# A minibinder against a Gordonia anti-sigma factor

The target was an anti-sigma factor from Gordonia, possibly one domain of it.

Target sequence: MTDSDATSQLSIAGGTPTVLRVPAATDRLALVRALVETALYVDDWALDDVIDAKVAVDEICSQIISAAADGSSIELTLYLSSQGVIGEIRGELLGDVTLKQSTFGWRIVQTVTDTHTITYDEPGPDAASRGVVIAFSKFRR

Starting binder: SRAVRRFVRRAAEQLDPALAEIPGPDPDFAAEARRFFEKVMTTYARRGTPGDVARYTQRFKDIFAAH

Predicted starting complex, target first:
Amino acid sequence: MTDSDATSQLSIAGGTPTVLRVPAATDRLALVRALVETALYVDDWALDDVIDAKVAVDEICSQIISAAADGSSIELTLYLSSQGVIGEIRGELLGDVTLKQSTFGWRIVQTVTDTHTITYDEPGPDAASRGVVIAFSKFRR
Amino acid sequence: SRAVRRFVRRAAEQLDPALAEIPGPDPDFAAEARRFFEKVMTTYARRGTPGDVARYTQRFKDIFAAH
């Protein structure tokens, strides 16, 4: 077995990710928060880490929603493993908007997560919207 | 609702002494921290208990101190 195959098997050993897609609207965030809370709680995460993850996901989703293309959805994907959690939140932004990272809420996200990234898709030919993925991780301590 | 607003106010009152003592590089840090905390607790207040309130308040004291 090659090193690449062993790495692939380790990723799969983390299990199937949990996925939730909802309309990009603030009144749907209760479902997103409930998923995050329940997924971590049943996996025996410490309460402080559950709080941190809920705060991070809620703020990230709120930032995407504030700039979301009309009729778009947000999609949360949670990868849980013995090492920790990775949350990926995909959305569609109206036009070529770039999200601000200087807000107080974003500073809190940076404080309560171990890593974070923002990745923008390349604009399509019509440039009506642009995809974004915001990801974070928290290591299990 | 009125119950939610009372809940959030009680939670924020537990945070106020810690916020008053946090030195920050931003002169408005305490006010922004209070506002952010109130937003979070309003979002989560549907069924707060005294234990939940105390835990969230303590976690946010730690988060703001680490800022």

All structures and binding effects described here were predicted by computation, not measured.

## The binder's second and third helices

The first variant carried F64→V in binder helix 3, where the phenylalanine lay against target F104 and I108. The modelled interface deteriorated, and the starting design remained the current lead. The variant could not be placed reliably, but in this binding arrangement the ring probably supplied packing that valine could not.

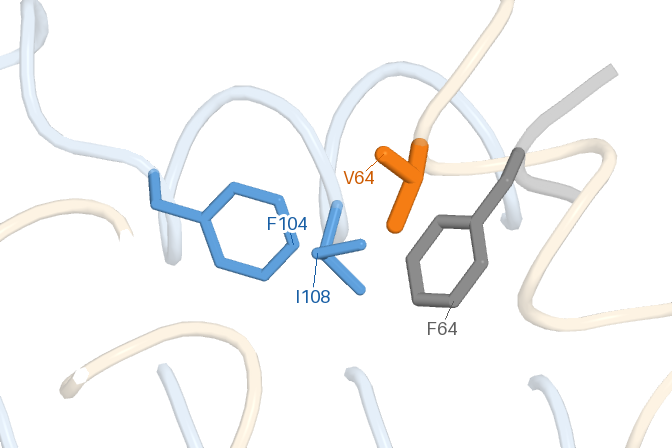
F64→V near target F104 and I108, with the old side chain gray, the new one orange and target residues blue. Only one of the repeated predictions is pictured each time, with dashes for its possible hydrogen bonds; only those that persist from model to model count as bonds in the text.

F36→E changed a helix 2 ring that nestled among target V55, F104, G105 and I108. Predicted affinity decreased sharply. No dependable pose emerged, though burying a carboxylate in such a nonpolar patch would be expected to cost both packing and hydration.

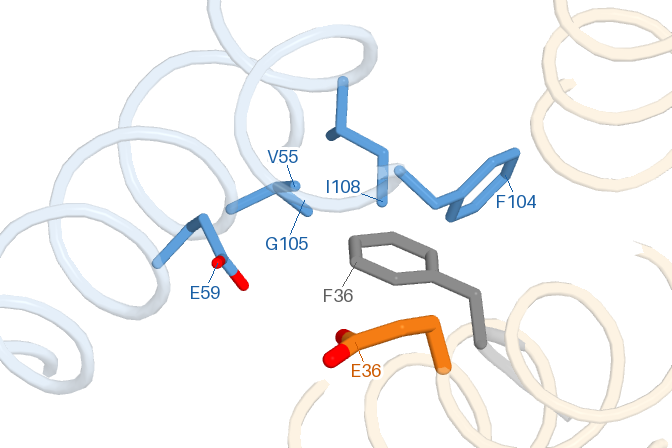
F36→E with target V55, E59, F104, G105 and I108.

In helix 3, R59→E replaced an arginine that touched target D48 and I51 and formed a salt bridge with target D52. The substitution was predicted to be severely damaging. Its geometry was uncertain, but reversing the charge plausibly turned attraction to the aspartates into repulsion.

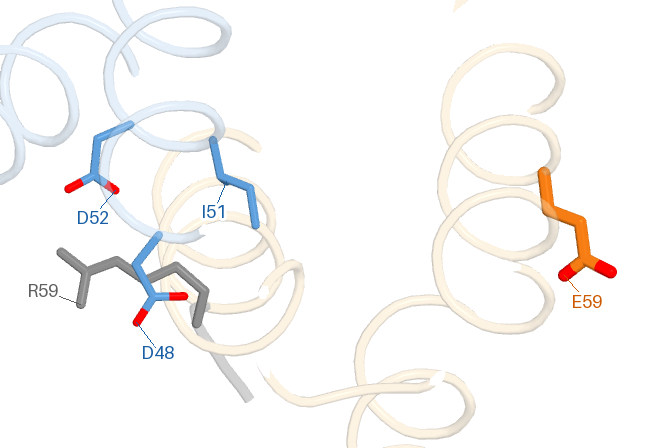
R59→E laid onto the earlier pose, beside target D48, I51 and D52.

I63→V trimmed one carbon from a helix 3 side chain resting on target I108 and V112. Predicted affinity decreased. With no trustworthy pose to inspect, looser hydrophobic packing was only a likely explanation.

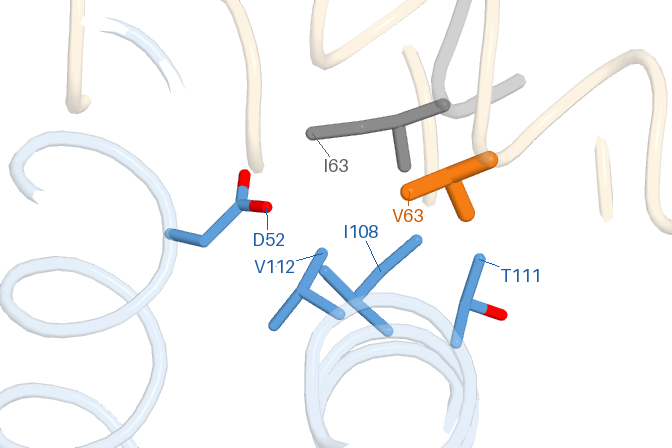
I63→V laid onto the earlier pose, near target I108, T111 and V112.

## The connecting loop

R47→E reversed a charge in the loop between binder helices 2 and 3, where the arginine had no consistent target contact. The modelled interface improved, and this variant became the current lead. Binder E47 touched target A30 and formed a salt bridge with target R33, while binder K39 lost its bridge to target E59. An acid probably suited the neighbourhood of target R33 better than another positive charge.

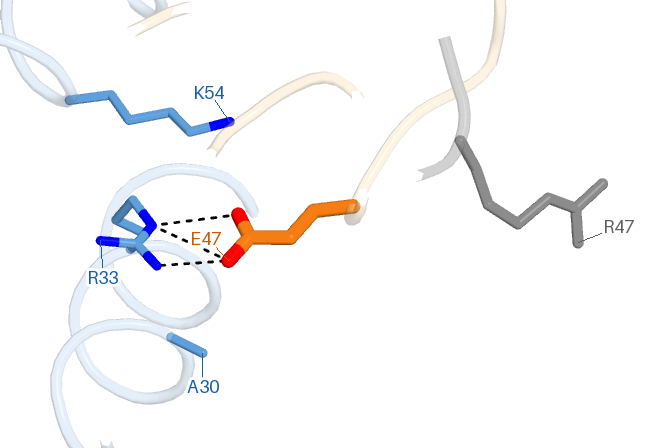
R47→E near target A30, R33 and K54, with the old binder laid onto the new pose.

Next door, G48→L added a side chain where glycine had made no lasting contact. Predicted affinity increased, so the current lead now carried R47→E + G48→L. The leucine settled against target I51 and the pose shifted. Binder E32 gained a hydrogen bond to the backbone of target F104, and binder K39 gained salt bridges with target D58 and E59. Meanwhile, binder E47 lost its bridge to target R33, and binder F36 and R55 left target V55 and L47, respectively. The benefit may have come from the new hydrophobic contact, the rearrangement or both.

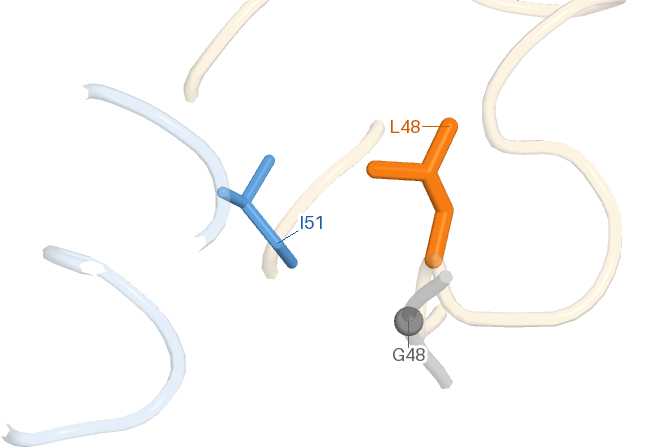
G48→L beside target I51, with the old binder laid onto the new pose.

## Side chains facing target D52, F104 and I108

F36→R replaced a ring that now contacted target E59, G105 and I108. The modelled interface deteriorated greatly, and no reliable pose was found. Although arginine could in principle pair with target E59, its charged tip was probably a poor match for the rest of this site.

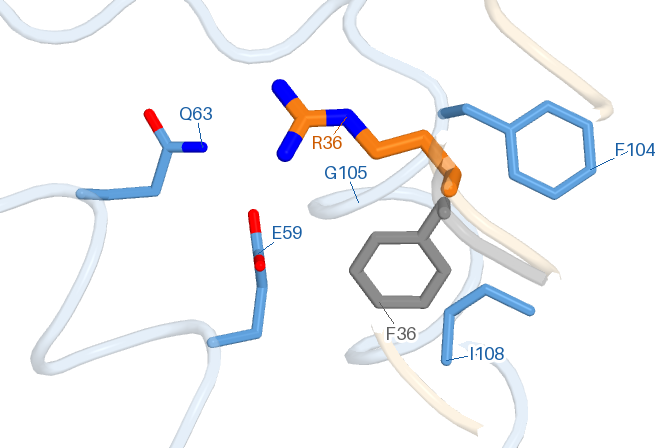
F36→R laid onto the earlier pose, near target E59, F104, G105 and I108.

R59→H altered the arginine that, in the shifted pose, bridged to target D52 and leaned on target T111. Predicted affinity decreased steeply. Histidine kept only the threonine contact, and among other changes binder K39 lost its bridge to target D58. Being shorter and mostly neutral, histidine seemed unable to take over the ionic pairing.

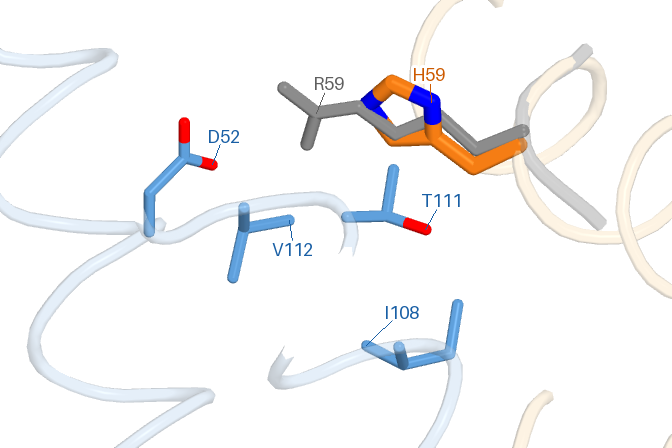
R59→H with target D52, I108, T111 and V112.

F36→V put a small, branched hydrophobe in place of the ring against target E59, G105 and I108. It was predicted to be highly damaging, and its placement was unresolved. Alongside the charged replacements, this suggested that the site needed phenylalanine's size and shape as well as its nonpolar character.

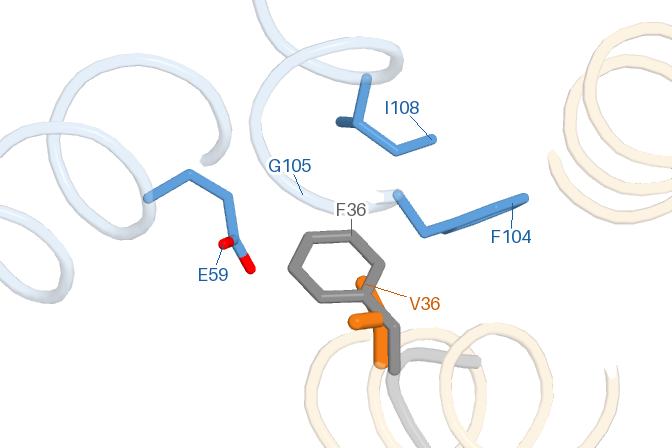
F36→V with target E59, F104, G105 and I108.

F64→V was then made in the current lead, where the ring only grazed target F104. The modelled interface improved greatly, and the substitution was carried forward with the two loop changes. Valine also just brushed target F104, and binder K39 lost its bridge to target D58, so the contacts did not explain the gain. The same substitution had been predicted to be damaging in the starting design, where the ring packed more fully. The intervening shift may have made that ring dispensable.

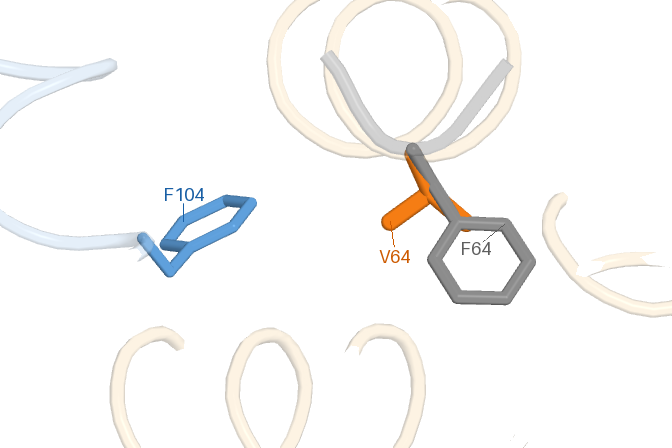
F64→V beside target F104.

R55→E reversed the charge of a helix 3 residue that lay against target D48 and paired with target D52. Predicted affinity decreased. The glutamate found no stable partner on the target, presumably because an acid was unwelcome beside two aspartates.

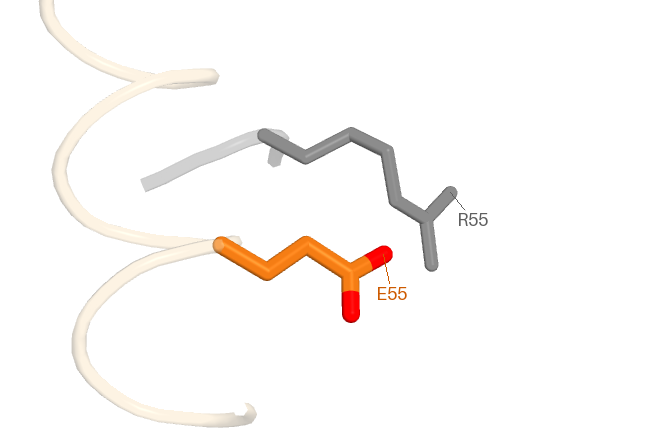
R55→E with the old binder laid onto the new pose and no target residue close enough to draw.

Further along helix 3, F60→K replaced a ring in contact with target F104 and I108. The modelled interface deteriorated. Lysine still reached target F104 but not I108, and a few new contacts elsewhere apparently could not make up for the thinner hydrophobic packing.

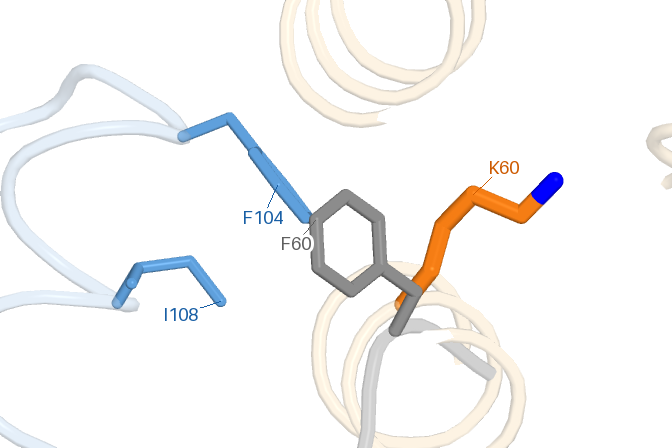
F60→K with target F104 and I108.

R59→P exchanged the arginine spanning target D52 and T111 for proline. This was predicted to be very damaging. Proline touched only target V112, and binder Y56 lost its hydrogen bond to target D52, although binder R55 gained a bridge to target D48. Loss of the arginine's salt bridge was the likely cause, perhaps compounded by proline straining the helix.

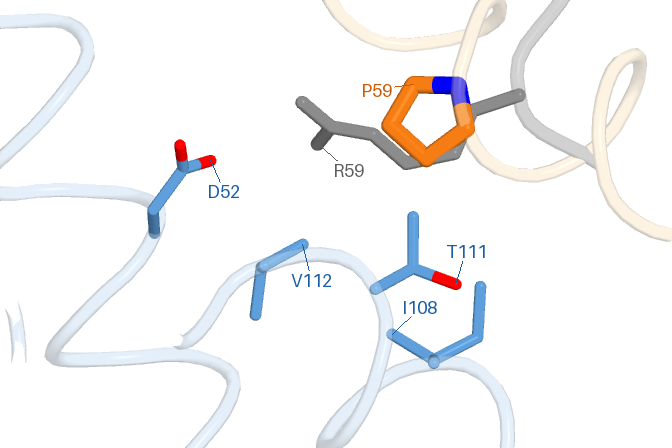
R59→P with target D52, I108, T111 and V112.

In helix 2, F29→P changed a ring that rested on target F104. Predicted affinity decreased markedly, and the binder could not be positioned with confidence. Either the missing aromatic contact or a disturbed helix could have been responsible, and this variant could not separate the two.

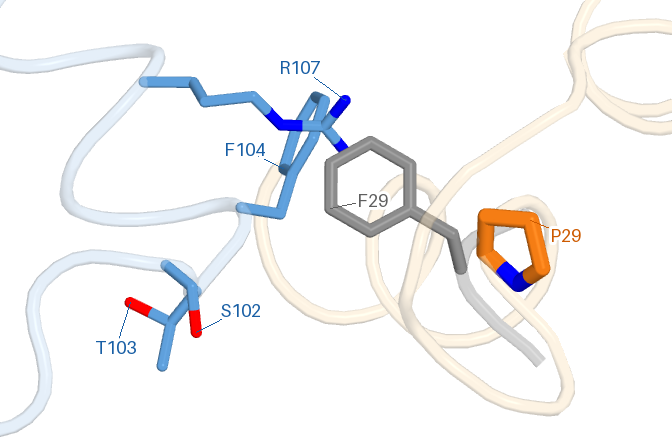
F29→P with target S102, T103, F104 and R107.

## Along the target helix bearing D52 and K54

Y44→V replaced a helix 2 tyrosine that lay across target R33, K54 and V55 and hydrogen-bonded to the backbone of the latter two. The modelled interface deteriorated severely, leaving no credible pose. Valine removed the ring and the hydroxyl together, so either loss might have mattered.

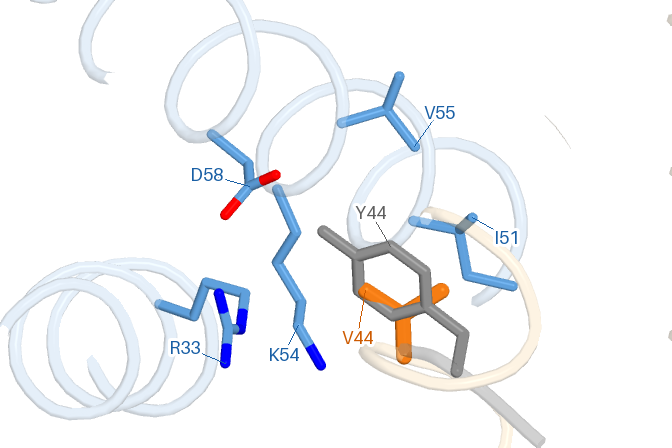
Y44→V with target R33, I51, K54, V55 and D58.

Y44→F removed only the hydroxyl from that tyrosine, which had bonded to the backbone of target K54 and V55. The substitution was predicted to be tolerated, with essentially no change, and was not carried forward. Phenylalanine lost the hydrogen bonds but kept all three packing partners. The ring therefore appeared to matter most, though new contacts elsewhere, including a hydrogen bond from binder K39 to target S62, may have offset a loss.

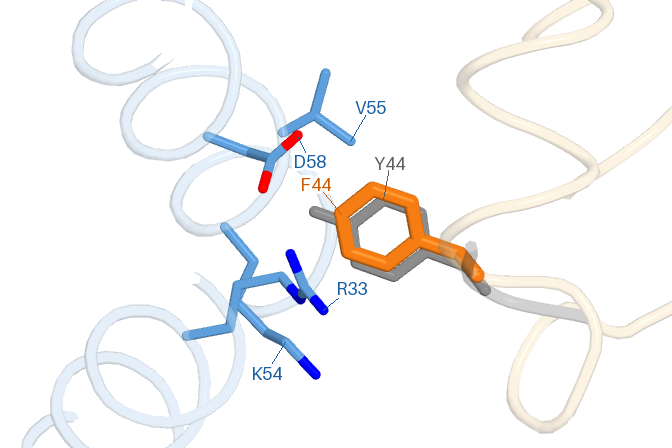
Y44→F with target R33, K54, V55 and D58.

Y56→R changed a helix 3 tyrosine that hydrogen-bonded to target D52. A large decrease in predicted affinity followed. Yet the arginine formed salt bridges with target D48 and D52, bonded to the backbone of the former and touched target I51. Binder R55 lost its contacts with both aspartates, and the binder's own D52 came close to target D48. The new arginine may have displaced its neighbour while drawing like charges together, although the contacts did not fully explain so large a drop.

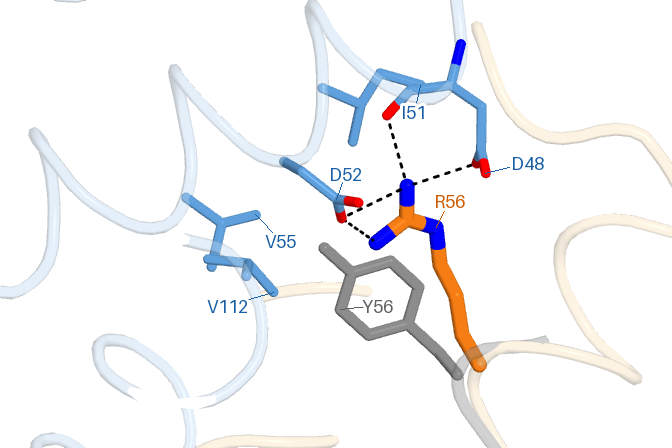
Y56→R with target D48, I51, D52, V55 and V112.

E47→F replaced the loop glutamate, which by now formed a salt bridge with target K54 while sitting near the like-charged target E37. The modelled interface deteriorated. Phenylalanine made only glancing contact with target E37, I51 and K54, so the lost ion pair probably outweighed any relief from repulsion.

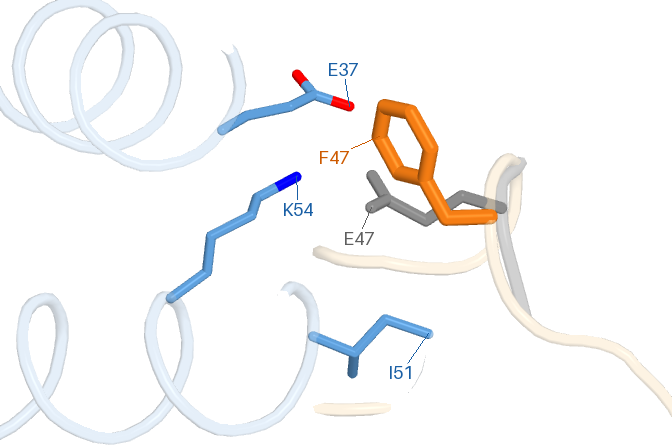
E47→F with target E37, I51 and K54.

R59→V shortened the side chain that paired with target D52 and touched target T111. It was predicted to be strongly damaging. Valine, like histidine, retained the threonine contact without the salt bridge, supporting the inference that this position needed a long, positively charged side chain.

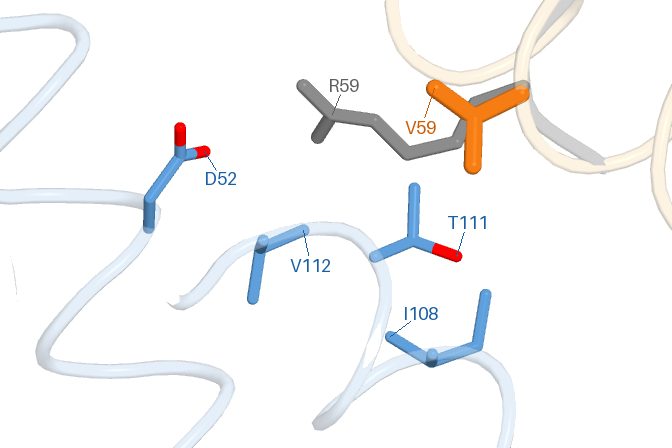
R59→V with target D52, I108, T111 and V112.

## The interface as a whole

The best design combined R47→E + G48→L + F64→V. Its modelled interface was greatly improved over the start and was predicted with confidence.

Final binder: SRAVRRFVRRAAEQLDPALAEIPGPDPDFAAEARRFFEKVMTTYARELTPGDVARYTQRFKDIVAAH

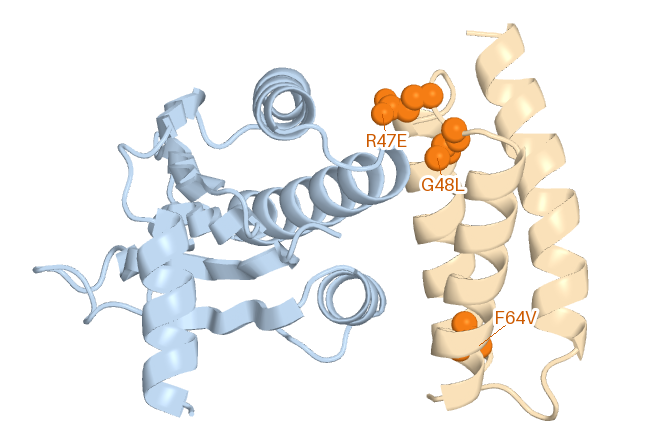
The final complex, with the target pale blue, the binder pale orange and side chains that differ from the start as orange spheres.

The predictions favored large hydrophobic side chains around target F104 and I108: phenylalanine at binder positions 29, 36 and 60, and isoleucine at 63. Position 36 was especially demanding. Valine was preferred at binder position 64 only after the loop had changed, so a result from one pose need not hold in another. Against target R33, K54 and V55, the models favored an aromatic ring at binder position 44, with its hydroxyl optional.

Near target D48 and D52, they favored arginine at binder position 59 and, less strongly, at 55, with tyrosine over another arginine at 56. In the binder's loop, they preferred an acid at 47, within reach of target R33 or K54, and leucine at 48 against target I51. They disfavored charges in the hydrophobic patch, small replacements for the rings at binder positions 36 and 44, proline at the helical contacts tested, and new salt bridges made at the expense of existing ones.